Tuning a nanobody against streptococcal ribosomal protein L7/L12

The target is 50S ribosomal protein L7/L12 from Streptococcus, and the sequence used here may represent a single domain. The site lies on helices and mixes charged, polar and hydrophobic residues.

Target sequence: MLDIRIETIDTKSMTYKILRKYSALPFSQLKLRIENHDPVMVVDDLKLDELRRVRELIYELSGIGTEVTIKDSTGIITLGVLHNIISSYEGIMADIEELDALIFDEED

Starting nanobody (VHH): QLQLVESGGGLVQAGGSMRLSCAASGSFDSFVQGWHRQAPGKQRELVAAIVLGGPLYDDSVKGRFTISRDNTKNTVYLQMNSLKVEDTAVYYCARAPYSSDLTIYWGQGTQVTVSS

The two are predicted to dock like this:
């Protein structure tokens, strides 16, 4: 499980507009979580699509100057660690696709 | 090396319009492209940004400013209408390319002065 917390308390609407694209929480709940230092988003770190969504969120927030923290079961991780996890899953998927292509070529 | 060059600033009367341009030298994919401003004695603040879901605006400029981009020219624009004296600042373009270190690249800045 991966959780995302906002470290910069920013009252500007741009941060909330980005968060609302990735979180189903209403504005009032996002605001309370930010104020209480609670996670604004929690995702399954075994699902590649969810990890990719987290990476996109972090890029958008960081690009407008909003500071975020990523935590897993071991503690705080960096964006670089998240990227490596995603790349590992993508490599496994590419290996599976290569094997499937070889199996089909054998029948012909 | 990425370099960003702003142009289009200057003196304008309140109620007037101005368009800023930010051309990038060099090839790179950008995740976020935006404009910030810094008035004398104040912190630099984000004014407008293009993110994956489209443009976002600070509430102080909503309805007056429009951010856009031309990918063929690798240029980002800020159209500023109904300018107020409070809009007086140095305007900086910024780009956040895909990178694991989250480096933000800044232009040198262009002065916008709105006179009453």
């Amino acid at each position: 499980m991966l959780d995302i917390r906002i470290e910069t308390i920013d009252t500007k609407s741009m941060t909330y507009k980005i968060l609302r694209k990735y979180s189903a929480l209403p504005f009032s709940q996002l605001k309370l979580r930010i104020e209480n230092h609670d996670p604004v988003m929690v995702v399954d770190d075994l699902k590649l699509d969810e990890l990719r969504r987290v990476r996109e969120l972090i890029y958008e927030l960081s690009g407008i100057g909003t500071e975020v923290t990523i935590k897993d079961s071991t503690g705080i991780i960096t964006l670089g660690v998240l990227h490596n996890i995603i790349s590992s899953y993508e490599g496994i998927m590419a290996d599976i696709e290569e094997l499937d292509a070889l199996i089909f070529d054998e029948e012909d | 090396q990425l370099q960003l060059v702003e142009s289009g600033g200057g003196l304008v009367q309140a109620g007037g319009s101005m368009r800023l341009s930010c051309a990038a030298s060099g090839s790179f994919d950008s995740f976020v492209q935006g404009w910030h401003r810094q008035a004398p004695g104040k912190q630099r603040e984000l004014v407008a940004a293009i993110v994956l879901g489209g443009p976002l605006y600070d509430d102080s400029v909503k309805g007056r400013f429009t951010i856009s981009r031309d990918n063929t020219k690798n240029t980002v624009y800020l159209q500023m209408n109904s300018l107020k004296v409070e809009d007086t600042a140095v305007y900086y373009c910024a780009r956040a390319p895909y990178s694991s270190d989250l480096t933000i690249y800044w232009g040198q800045g262009t002065q916008v002065t709105v006179s009453s």

Residues are numbered sequentially along each chain, not by an antibody scheme. Each design is built from and compared with the parent, meaning the best design so far. All structures and binding effects are computed, and it would take experiments to confirm them.

The first design combines V32F in the binder's CDR1 loop with G53W in CDR2. The starting nanobody has no reliable placement on the target, so the old contacts are unknown. Predicted affinity increases, and both substitutions are kept. F32 rests against target G63 and I64, while W53 lies along target K17, I18 and K21 and hydrogen bonds to E60. The rings probably bury more surface, though neither can be credited alone.

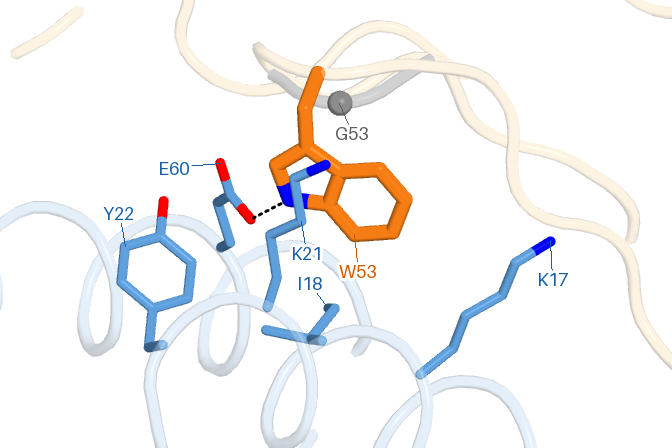
G53W, with the old residue in gray, the new one in orange and target K17, I18, K21, Y22 and E60 in blue. Dashes in these pictures mark polar contacts in a single prediction; the text goes by what most predictions agree on, which may be fewer bonds.

F31Y adds a hydroxyl to a CDR1 ring that sits against target Y59. This design outperforms the parent in silico and replaces it. Y31 touches the same target residue, so the contacts do not explain the gain.

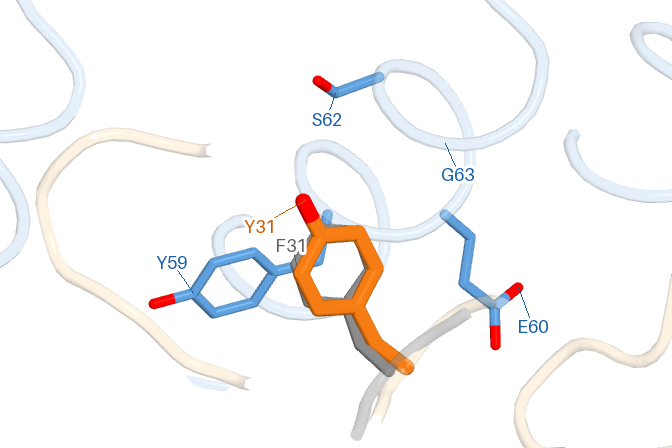
F31Y beside target Y59, E60, S62 and G63.

Y31E exchanges that ring on target Y59 for a carboxylate. Predicted affinity decreases sharply, and Y31 stays. The nanobody can no longer be placed with confidence, perhaps because glutamate gives up aromatic packing and brings negative charge near target E60.

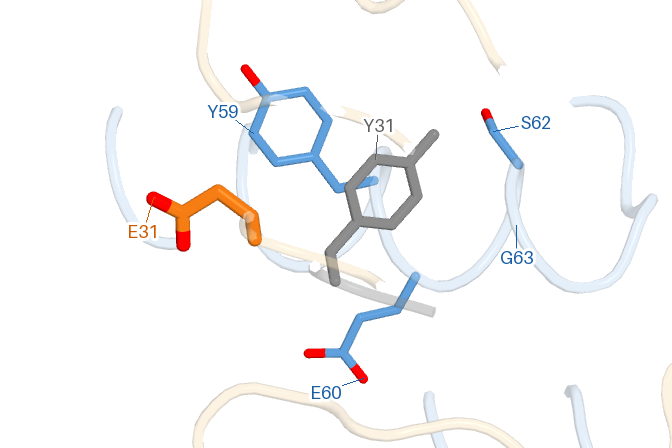
Y31E with target Y59, E60, S62 and G63.

Next, D58G in CDR2 is paired with Y98F in CDR3. In the parent, D58 grazes target M14 and Y98 leans on target Y59. The pair is expected to hurt considerably and is dropped. G58 and F98 keep those same contacts, leaving it unclear why the design suffers or which substitution is responsible.

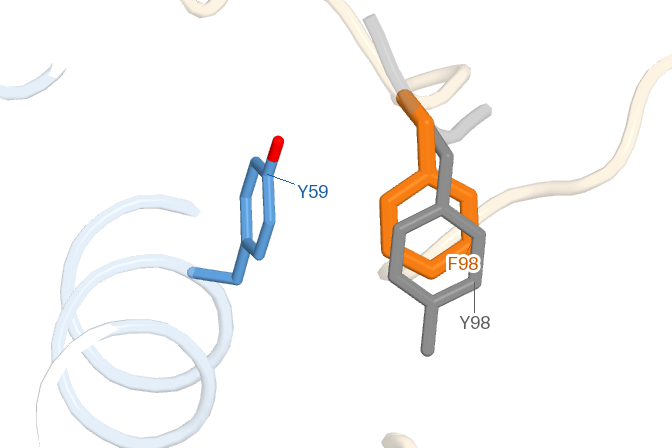
Y98F next to target Y59.

Y57E replaces a CDR2 tyrosine that only brushes target S13 and M14. Predicted affinity is essentially unchanged, and the parent stands. E57 makes glancing contact with target M14 and K17, suggesting a peripheral position where neither side chain contributes much.

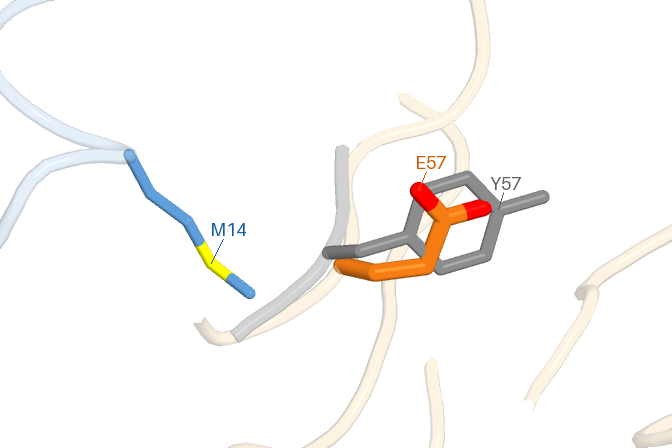
Y57E near target M14.

F32W enlarges the binder ring that meets target G63 and I64. The design underperforms badly in silico, so F32 remains. No dependable model of the complex emerges. Glycine lets a ring approach the target's backbone closely, and that fit may leave too little room for an indole.

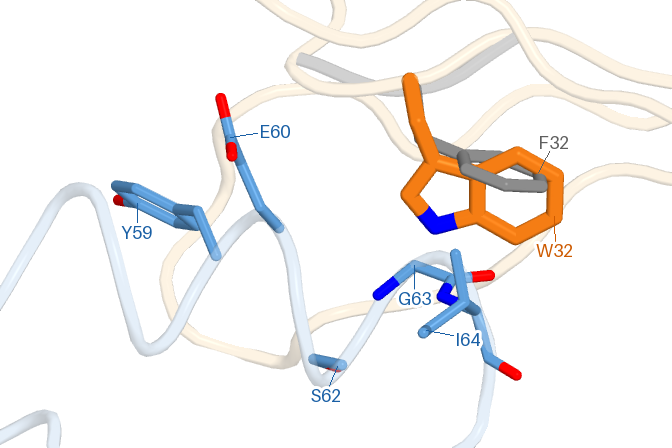
F32W laid onto the parent's pose, with target Y59, E60, S62, G63 and I64.

In CDR3, S100L changes a serine that has no consistent contact with the target. The substitution is expected to help and is carried forward. L100 reaches target L79, G80 and H83, probably adding nonpolar contact that the short, polar serine cannot provide.

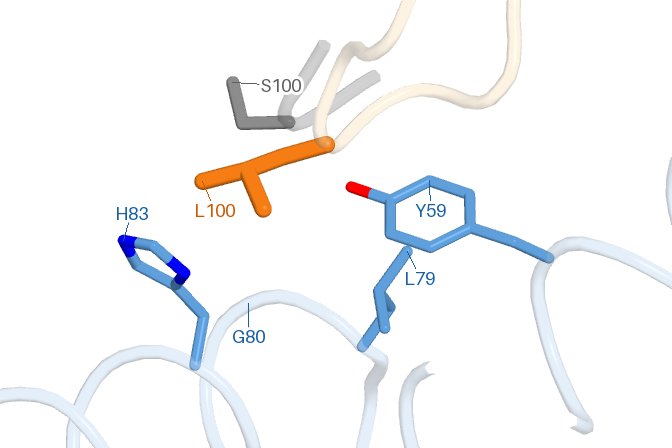
S100L with target Y59, L79, G80 and H83.

S99K and L100F come together. The backbone of S99 hydrogen bonds to target Y59, and L100 lies against target L79, G80 and H83. There is a large decrease in predicted affinity, and neither is kept. The binder's placement becomes uncertain. The new charge, the bulkier ring or both could be disturbing the loop's fit.

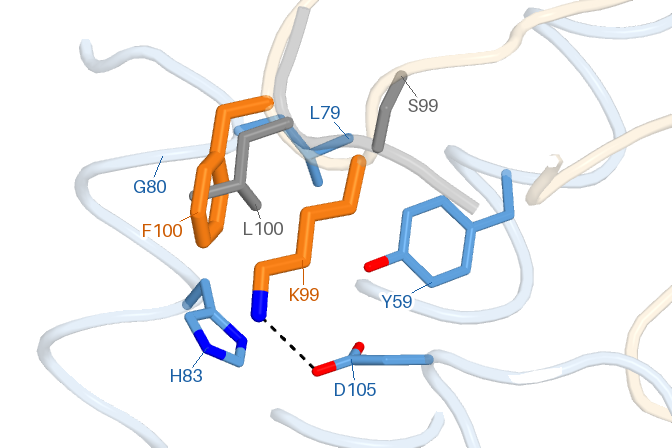
S99K and L100F with target Y59, L79, G80, H83 and D105.

L102N puts an amide where a CDR3 leucine nestles among target Y59, S62 and L79. In silico, it underperforms by a wide margin and is set aside. N102 hydrogen bonds to S62, but the leucine's packing disappears and binder L100 loses contact with target G80. The polar bond appears to be poor compensation for that hydrophobic contact.

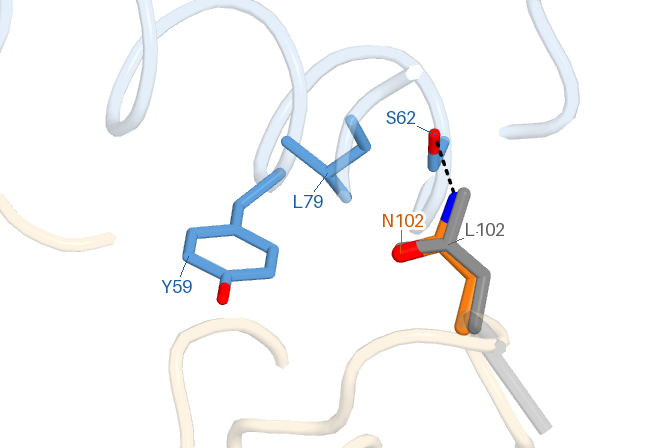
L102N among target Y59, S62 and L79.

W53D replaces the tryptophan that spans target K17, I18 and K21 and hydrogen bonds to E60. The design performs about like the parent in silico, and W53 is retained. D53 touches K21 and forms a salt bridge with it, while sitting close to the like charge of E60. The salt bridge may roughly offset both that repulsion and the lost packing.

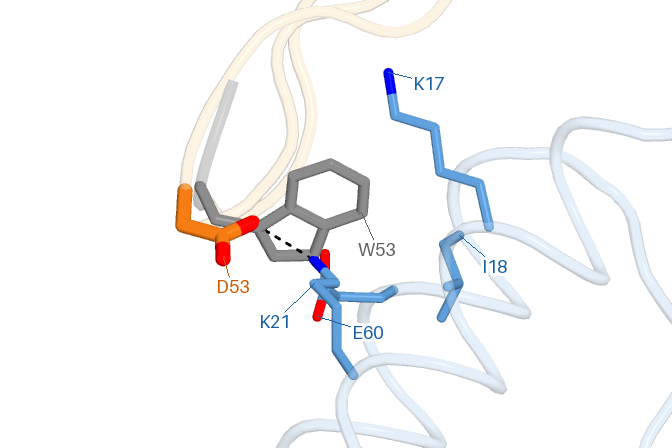
W53D facing target K17, I18, K21 and E60.

L52G removes the side chain of a CDR2 residue that contacts target E56 and E60 and bonds to E60 through its backbone. Predicted affinity increases, making this the new parent. G52 hardly touches E60, but binder Y98 now rests against target E56 and hydrogen bonds to it. Leucine is a poor partner for carboxylates, and removing it may let the tyrosine reach E56.

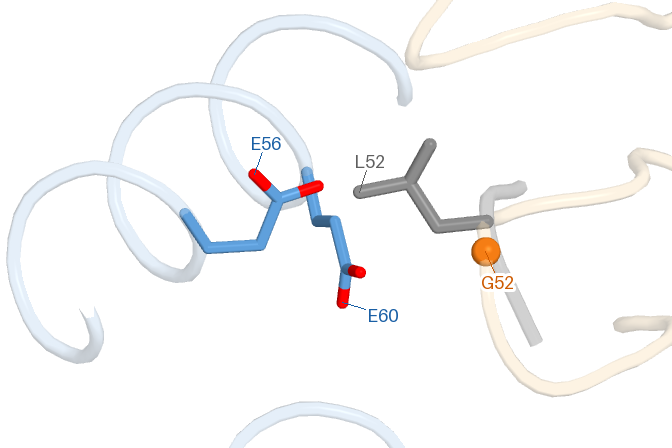
L52G beside target E56 and E60.

W53F puts a smaller ring in place of the indole that covers target K17, I18 and K21 and bonds to E60. Little change in affinity is predicted, so the parent stays. F53 keeps I18 and K21, and the backbone of binder G52 picks up a hydrogen bond to E60, possibly making up for the one lost.

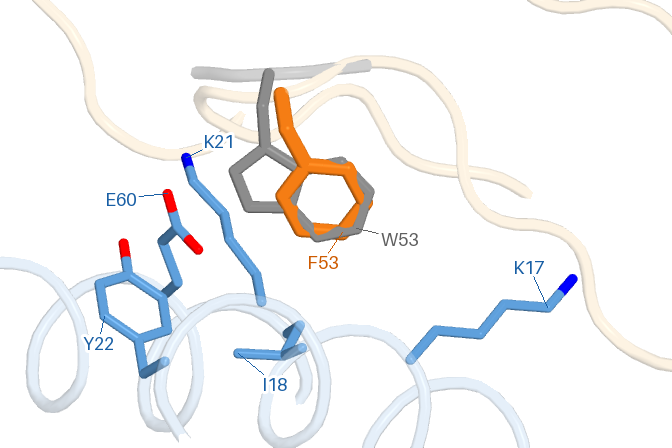
W53F with target K17, I18, K21, Y22 and E60.

Y31S keeps a hydroxyl but removes the ring lying on target Y59. This is expected to hurt greatly and is not adopted. S31 still touches Y59, while binder G52 gains a backbone hydrogen bond to target E60 and binder D59 loses its bond to target S13. The likely lesson is that position 31 needs the broad surface of a ring.

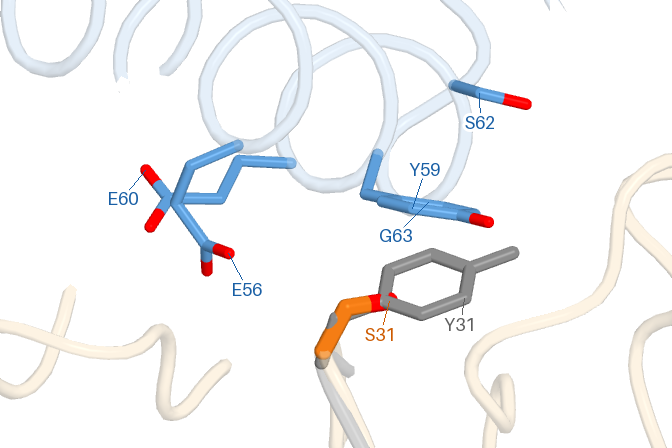
Y31S with target E56, Y59, E60, S62 and G63.

L56Y alters a CDR2 leucine seated against target M14, K17 and I18. Predicted affinity decreases steeply, and L56 stays. Y56 holds only M14, and binder W53 loses its contacts with target K17 and I18 and its bond to E60, although binder Y31 gains contact with target G63. The larger side chain seems to unsettle the surrounding interface.

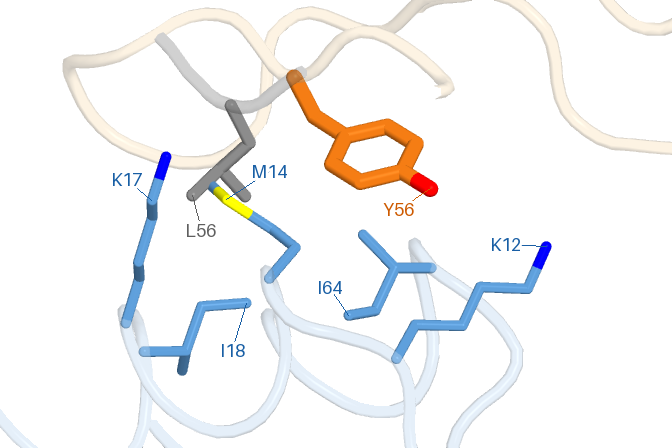
L56Y near target K12, M14, K17, I18 and I64.

F32N swaps the ring on target G63 and I64 for a small amide. The design strongly underperforms in silico and is discarded. N32 touches G63 and hydrogen bonds to its backbone, and binder Y31 also reaches G63, but the I64 contact is gone. Covering that hydrophobic side chain probably matters more than the added bond.

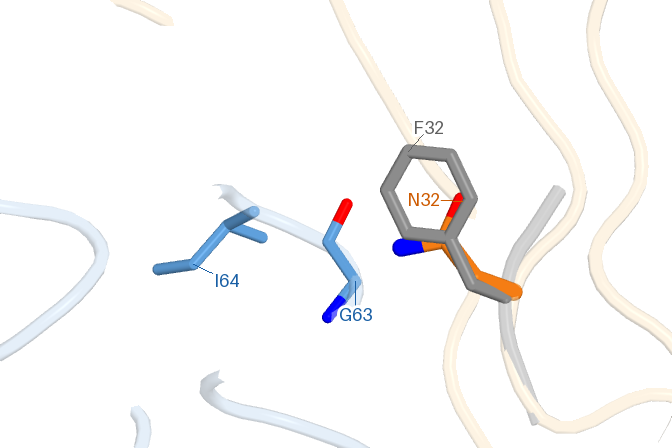
F32N against target G63 and I64.

L102A shortens the leucine that meets target Y59, S62 and L79. A large decrease in predicted affinity leaves the parent in place. A102 only skims those residues, and binder L100 again loses target G80. Together with L102N, this suggests that the position needs both reach and nonpolar character.

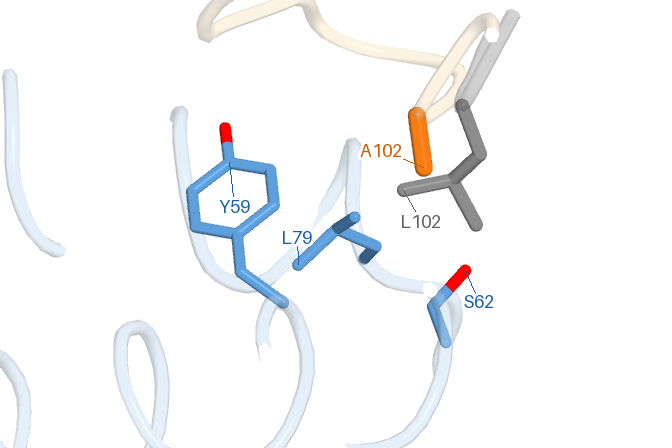
L102A with target Y59, S62 and L79.

Y98R introduces a positive charge where tyrosine contacts target E56 and Y59 and hydrogen bonds to E56. It is expected to hurt, and Y98 is kept. R98 forms a salt bridge with E56 and still lies against Y59. The cost of ordering and desolvating a flexible, charged side chain may outweigh the attraction.

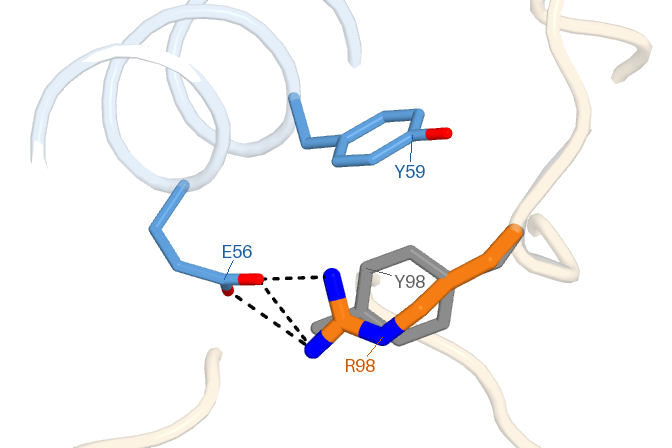
Y98R beside target E56 and Y59.

Y31V and F32Y change neighboring binder rings, the first resting on target Y59 and the second on target G63 and I64. The combination underperforms severely in silico and is rejected. Its position on the target cannot be modelled reliably. Losing the ring at 31 fits the earlier results there, but the hydroxyl added at 32 could also contribute.

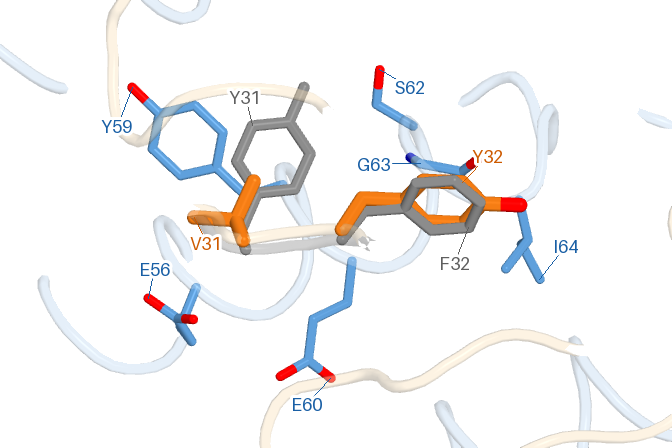
Y31V and F32Y laid onto the parent's pose, with target E56, Y59, E60, S62, G63 and I64.

L102M places a more flexible side chain where leucine touches target Y59, S62 and L79. Predicted affinity holds about level, and L102 remains. M102 keeps Y59 and L79, consistent with a need for a hydrophobic residue of roughly leucine's size.

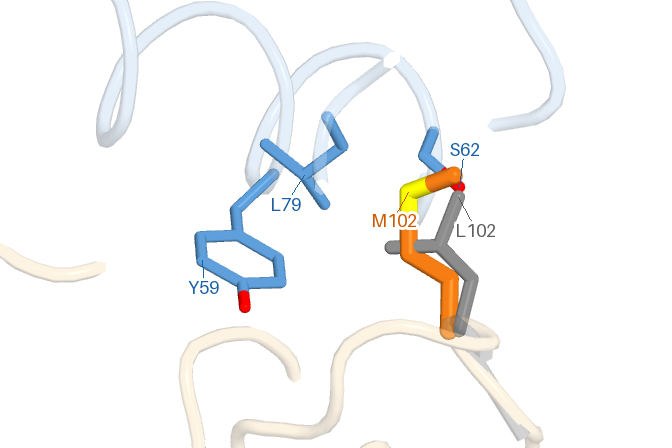
L102M among target Y59, S62 and L79.

The best design overall carries F31Y, V32F, L52G, G53W and S100L. It far outperforms the starting nanobody in silico, and its interface is predicted with confidence.

Final sequence: QLQLVESGGGLVQAGGSMRLSCAASGSFDSYFQGWHRQAPGKQRELVAAIVGWGPLYDDSVKGRFTISRDNTKNTVYLQMNSLKVEDTAVYYCARAPYSLDLTIYWGQGTQVTVSS

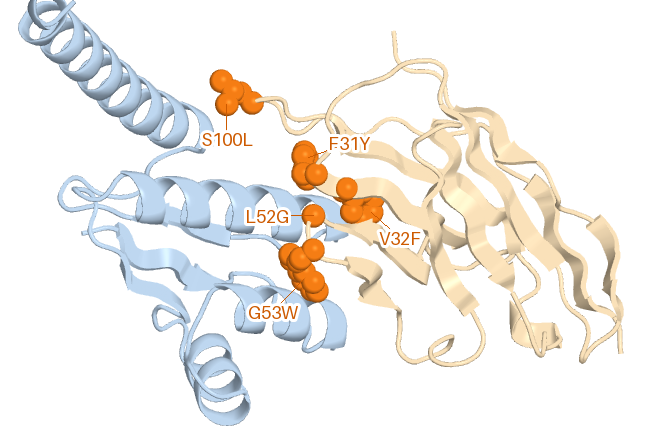
The final complex, with the target in pale blue, the binder in pale orange and side chains that differ from the start as orange spheres.

For this target, the predictions favor aromatic residues in CDR1: tyrosine at binder position 31 against target Y59, and phenylalanine at 32 against target G63 and I64. In CDR3 they favor tyrosine at 98 for target E56 and Y59, leucine at 100 for target G80 and H83, and leucine or methionine at 102 for target Y59 and L79. In CDR2 they prefer glycine over leucine at 52, beside the target's glutamates, and leucine at 56 on target M14, K17 and I18. Binder position 53 is more forgiving, with tryptophan, phenylalanine and aspartate each reaching target K21, and peripheral position 57 accepts tyrosine or glutamate.

The same predictions argue against small or acidic residues at binder position 31, bulkier rings at 32 or 56, and small or polar residues at 32 or 102. They also caution against judging a substitution by a new hydrogen bond or salt bridge, since at 32, 98 and 102 a well-fitted ring or hydrophobic side chain is expected to do better.